The target is a DUF1801 domain-containing protein from Leeia.

Target sequence: MITPPSAAVLDWLARWPEPCATLLLQLRVQLLDAQPLQERLNLGWQGLAFHHATAGYVCGLFPQRDGAVHLLFEHGVELHDPQQRLLGDGKRCRHLRFETTDDVAGDELLGWLAEAVAIGQARKRR

Starting nanobody (VHH), numbered sequentially along the chain: QVQLVESGGGLVQPGGSLRLSCAASGISFDIFYMGWYRQAPGKQRELVARSFGSVNIKYADSVKGRFTISRDNDKSTVYLQMNSLKPEDTAVYYCNIGYIDFDLKKVGDSWGQGTQVTVSS

Co-folded model of the target and the binder:
Amino acid sequence: MITPPSAAVLDWLARWPEPCATLLLQLRVQLLDAQPLQERLNLGWQGLAFHHATAGYVCGLFPQRDGAVHLLFEHGVELHDPQQRLLGDGKRCRHLRFETTDDVAGDELLGWLAEAVAIGQARKRR
Amino acid sequence: QVQLVESGGGLVQPGGSLRLSCAASGISFDIFYMGWYRQAPGKQRELVARSFGSVNIKYADSVKGRFTISRDNDKSTVYLQMNSLKPEDTAVYYCNIGYIDFDLKKVGDSWGQGTQVTVSS
């Protein structure tokens, strides 16, 4: 069940450009609907982190000063991405960038989220 | 879908006060953004006041100190308290909200149909 965002999350979003809140809240709805995640606001990172009970930290939503929102996957390099649509060049994380609500992807996003949860679960069992 | 009903407009003398209300109806939603806009004849719609969360409130310069935006979550109602009204405040006032629909699992926005405010001596 999708819970309302806390007052702290909304007050935090108010500090970012206006497009960020609509984008982030839409992504939040999709993530919480698709997987049993627990959100944690991290003011140090300036992000909304999503944890899974058996996978740990899975992904996070990060508003940007230009009005975009990034969805970062903790173990993004392990995701199946043959067309190289995930962004970033680090050794662990990858992200998607959303500039409008029309950019909020459907099945492909949810597929990557399910894969990210499974990767986190497998890593915890190691 | 969220439906908005605005009320509280009318005719008032300069220096008077009005309180606009915008009642939202629908099933299982949360308001994260609320705003009031106005449009005078022959002019473009302009921002009057906007609230995002509990602390980010923006007012048009022409209304600062005179107008206050607020909301009552229990009644799903957004307000605009307008004090020290001037003839230049004459316009149709529209409310706009951004909301999360928990049943449809969507973020959306909605506009009211407008309420007339007329300030004349």

All structures and outcomes described here are computed predictions rather than measurements, and real binding may differ.

The first candidate carries K106I in the binder's CDR3, where lysine only grazes target Q26 and V29. It underperforms the starting design, the initial reference, by a wide margin in silico. No reliable binding mode is predicted. The lysine's slight contacts do not explain this, although a hydrophobic, β-branched replacement might disturb the loop.

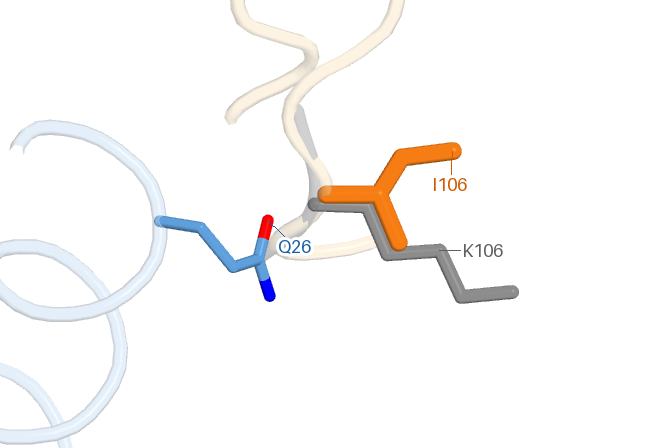
K106I beside target Q26, with the old side chain in gray, the new one in orange and the target in blue. The close-ups each come from a single predicted structure, whose polar contacts are dashed; the discussion ignores those that don't recur across predictions.

I100L alters a CDR3 isoleucine that rests against target P5 and L25. By the score, this candidate is inferior, and its placement on the target is uncertain. Since size and hydrophobicity are preserved, the position of the side-chain branch probably matters.

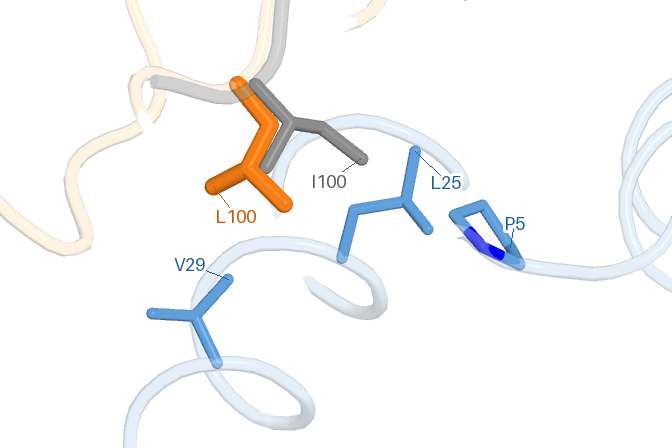
I100L overlaid on the earlier design's pose, with target P5, L25 and V29.

In CDR1, Y33R replaces a tyrosine that has no consistent contact with the target. The candidate outperforms the starting design in silico and becomes the reference. R33 forms a salt bridge with target E18, already a partner of binder R50. The added charge pairing apparently outweighs a lost contact between binder I100 and target L25.

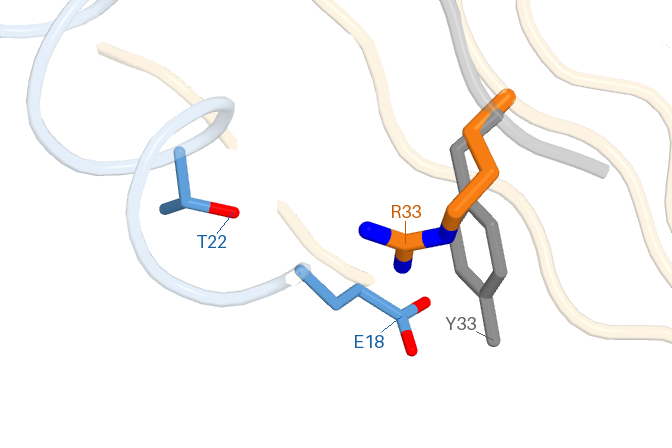
Y33R with target E18 and T22.

K105R changes a CDR3 lysine that, in the reference, touches target I2, lies against D33 in a salt bridge and makes a backbone hydrogen bond with Q26. The result is far inferior by the score. Arginine keeps the D33 interactions but loses the others, suggesting that its broad guanidinium group supplies the charge without matching lysine's fit.

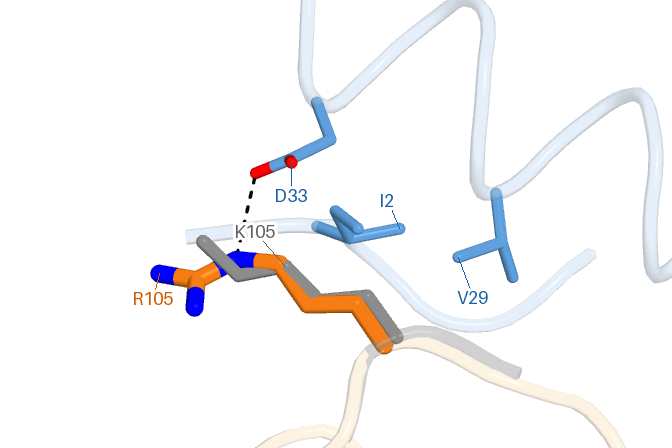
K105R with target I2, V29 and D33.

I100F puts an aromatic ring in place of the CDR3 isoleucine that still contacts target P5. In silico it underperforms severely, and the complex cannot be modelled with confidence. Together with I100L, this points to a site that selects for shape as well as hydrophobicity.

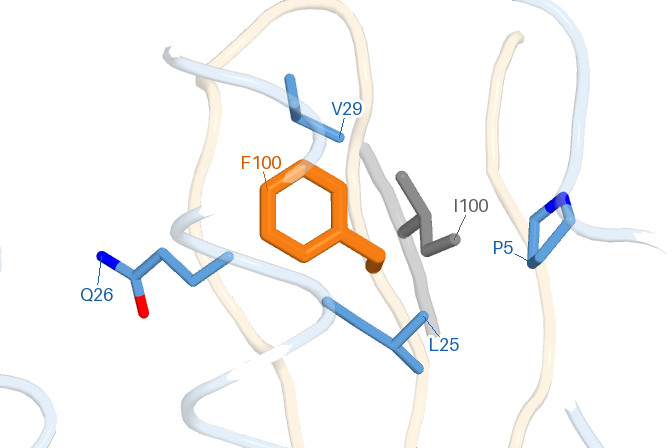
I100F with target P5, L25, Q26 and V29.

V107Y enlarges a CDR3 valine that nestles against target T22, L25 and Q26, with a backbone hydrogen bond to Q26. The score marks it as greatly inferior to the reference. No dependable pose emerges, plausibly because tyrosine is too large for a position so close to the target helix.

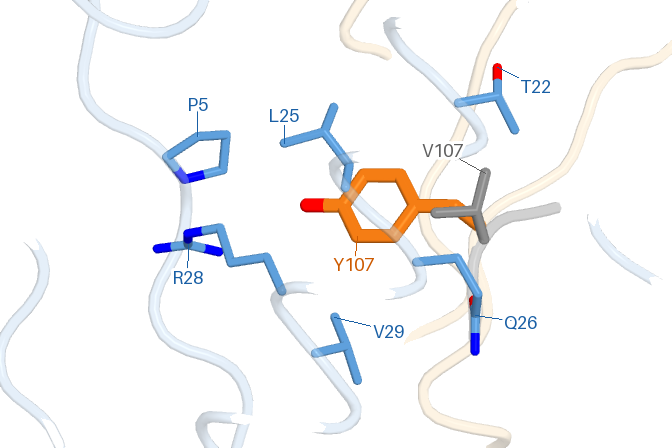
V107Y with target P5, T22, L25, Q26, R28 and V29.

F102V shrinks the CDR3 residue that covers I2 and P4 in the target's N-terminal loop. This candidate underperforms heavily in silico. Valine retains only a glancing contact with I2, so the reach and broad nonpolar face of phenylalanine appear important here.

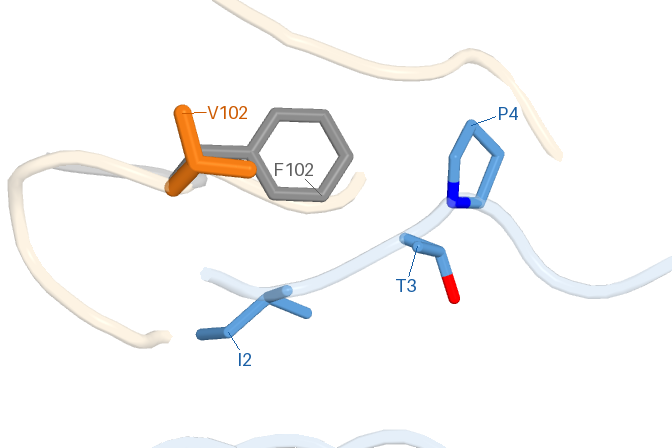
F102V with target I2, T3 and P4.

G53T adds a side chain in CDR2, where glycine just brushes target L10. The score is essentially unchanged, and the mutation is not retained. Threonine contacts target L10 and D11 and hydrogen-bonds to D11, while binder R50 settles against target E18. Binder F52, however, loses contact with target L10 and L13, so gains and losses may cancel.

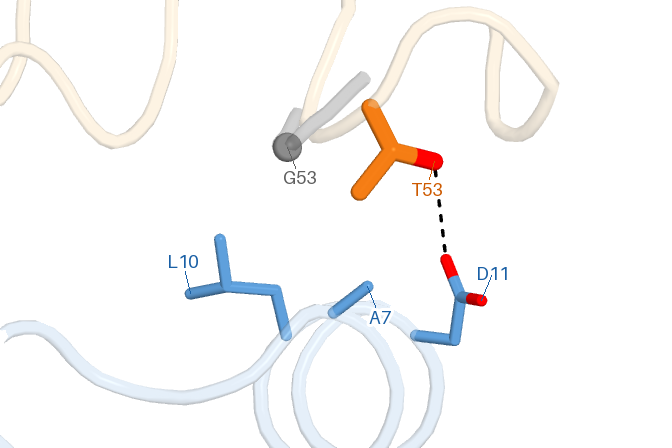
G53T with target A7, L10 and D11.

F32L removes the CDR1 ring that sits against target L10 and L25. The candidate is much inferior by the score and has no well-defined position on the target. Leucine is probably too small, or unsuitably shaped, to span both nonpolar side chains.

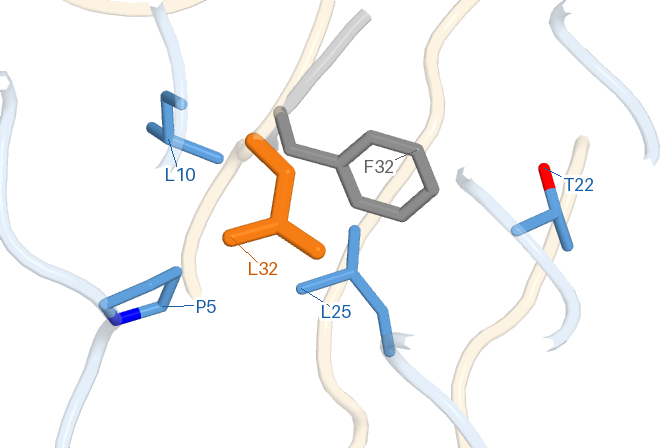
F32L with target P5, L10, T22 and L25.

G53Y introduces a large aromatic group at the CDR2 glycine bordering target L10. It strongly underperforms the reference in silico. The predicted arrangement is unreliable, consistent with limited room beside binder F52.

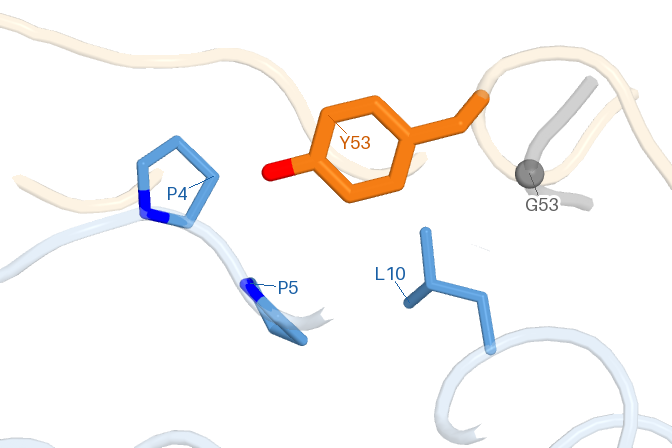
G53Y with target P4, P5 and L10.

With G53D, the same glycine near target L10 gives way to an acidic residue. This proves inferior by the score. Aspartate only skims target A7, although binder F32 gains contacts with target A21 and T22, and binder R50 with target E18. An unpaired carboxylate near target D11 may cost more than these contacts return.

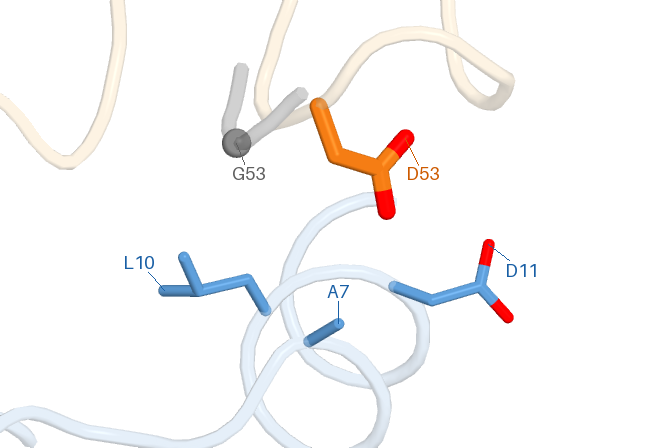
G53D with target A7, L10 and D11.

K106L places leucine at the CDR3 lysine that lightly touches target Q26 and V29. The candidate underperforms in silico. The same marginal contacts persist and so offer no explanation. Taken with K106I, the result suggests that this peripheral position prefers a charged or flexible side chain to a hydrophobic one.

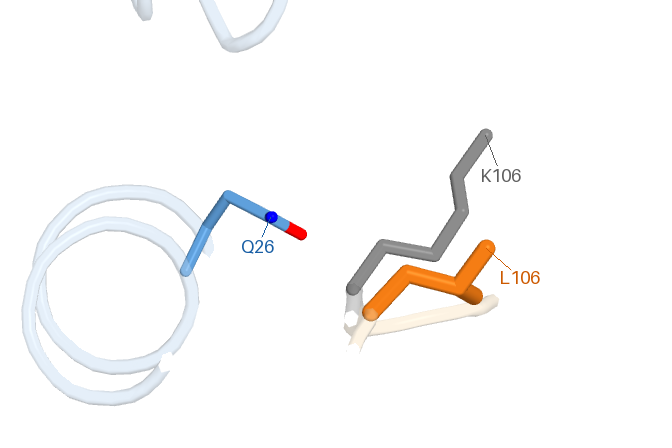
K106L with target Q26.

G53V substitutes a small, branched nonpolar residue for the CDR2 glycine at the edge of target L10. By the score it is inferior to the reference. Valine meets L10 and binder R50 rests against target E18, but binder F52 loses target L13. Like the similarly shaped threonine, valine seems to crowd F52, yet it offers no side-chain hydrogen bond in compensation.

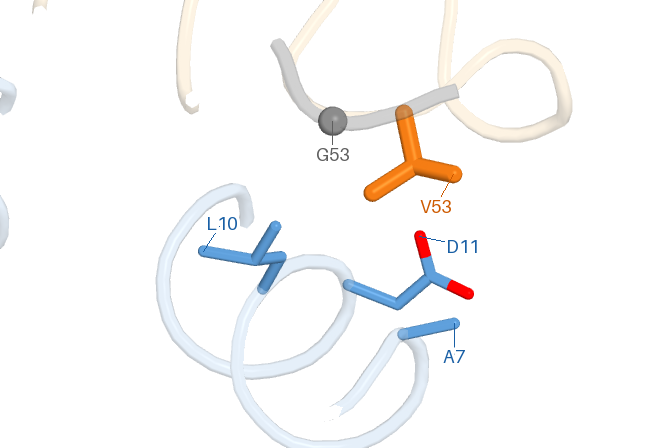
G53V with target A7, L10 and D11.

G108L changes a CDR3 glycine with no persistent target contact. It outperforms the reference in silico and is carried forward, giving Y33R+G108L. Leucine makes no steady contact either, but binder S54 in CDR2 recovers the backbone and side-chain hydrogen bonds to target D11 seen in the starting design. The benefit is presumably indirect, perhaps through a less flexible CDR3.

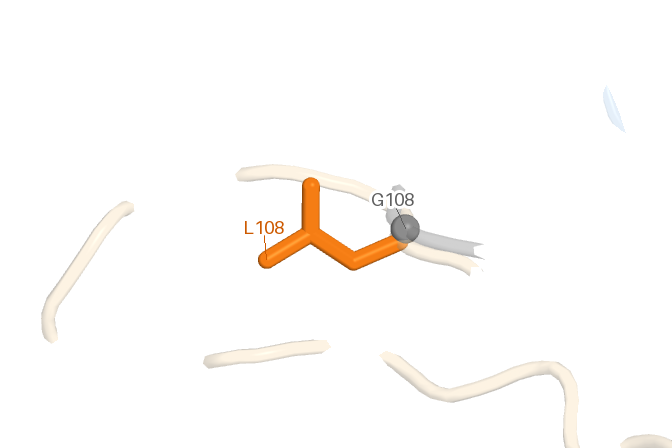
G108L, with no target residue near enough to be drawn.

V55T introduces a hydroxyl group at a CDR2 valine lying against target D11. Candidate and reference are about level by the score, and valine stays. Threonine keeps the contact without adding a hydrogen bond, which suggests that either small branched residue serves.

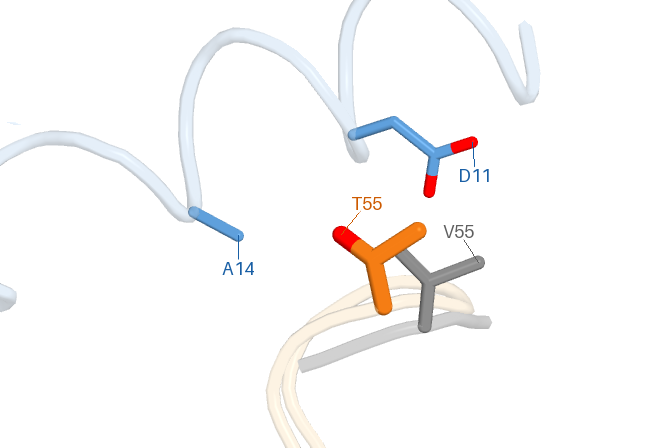
V55T with target D11 and A14.

D30F exchanges a CDR1 aspartate, which contacts target P4, for phenylalanine. The candidate is superior by the score, and the reference becomes D30F+Y33R+G108L. The ring keeps P4 and extends to target P5 and L10. Prolines and leucine present a nonpolar surface that likely suits an aromatic face better than a carboxylate.

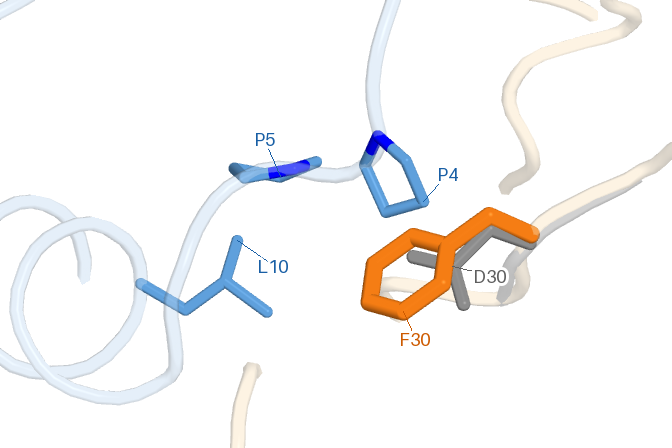
D30F with target P4, P5 and L10.

D109T removes a negative charge from a CDR3 position that does not steadily engage the target. It makes no appreciable difference in silico and is not kept. Threonine also lacks a stable partner, so the charge here probably matters little to the interface.

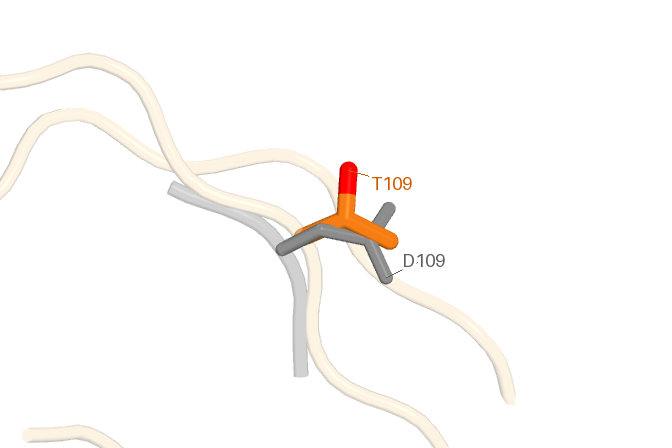
D109T, with no target residue close enough to show.

R33K swaps one basic residue for another in CDR1, where arginine now lies against target E18 and forms a salt bridge with it. The two are comparable by the score, and arginine remains. Lysine reproduces both interactions, implying that positive charge counts for more here than the shape of the charged group.

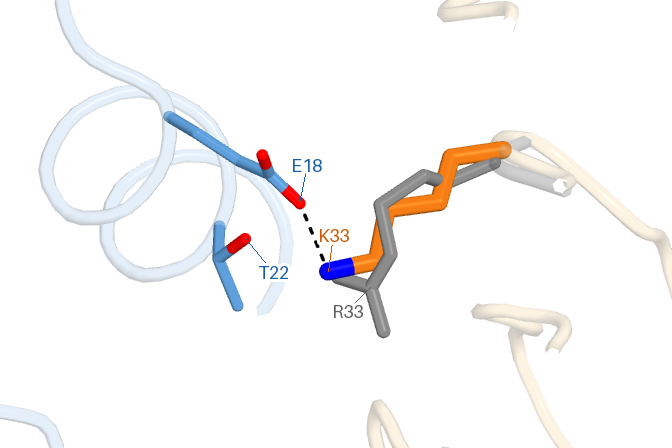
R33K with target E18 and T22.

The best design overall is D30F+Y33R+G108L. It far outperforms the starting nanobody in silico, and its interface is predicted with confidence.

Final sequence: QVQLVESGGGLVQPGGSLRLSCAASGISFFIFRMGWYRQAPGKQRELVARSFGSVNIKYADSVKGRFTISRDNDKSTVYLQMNSLKPEDTAVYYCNIGYIDFDLKKVLDSWGQGTQVTVSS

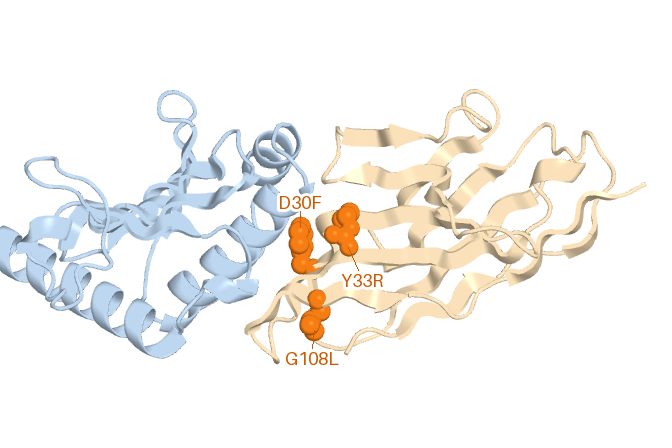
The final complex, with the target in pale blue, the binder in pale orange and the side chains that differ from the start as orange spheres.

Against this target, the predictions favor closely fitted hydrophobic side chains over the N-terminal loop and the adjoining helices. Binder F30 covers target P4, P5 and L10, binder F32 spans target L10 and L25, and binder F102 lies along target I2, T3 and P4. Phenylalanine is preferred to the smaller alternative tested at each. Compact β-branched residues are favored at binder I100, against target P5, and binder V107, against target L25 and Q26. Binder F52 contacts target L13, A14 and A21, although no candidate tests it directly.

Around this nonpolar center, the predictions favor partners for the target's acidic residues. Target E18 takes arginine or lysine at binder position 33, alongside R50, whereas target D33 is better served by lysine than by arginine at binder position 105. Target D11 hydrogen-bonds with binder S54 and accepts valine or threonine at binder position 55. Away from direct contact, leucine is preferred to glycine at binder position 108.

The binder changes that the predictions disfavor are aromatic bulk at positions 53, 100 and 107, leucine at 100, smaller aliphatic residues at 32 and 102, and hydrophobic replacements for K106. Position 53 is best left as glycine, which only threonine matches among the residues tried.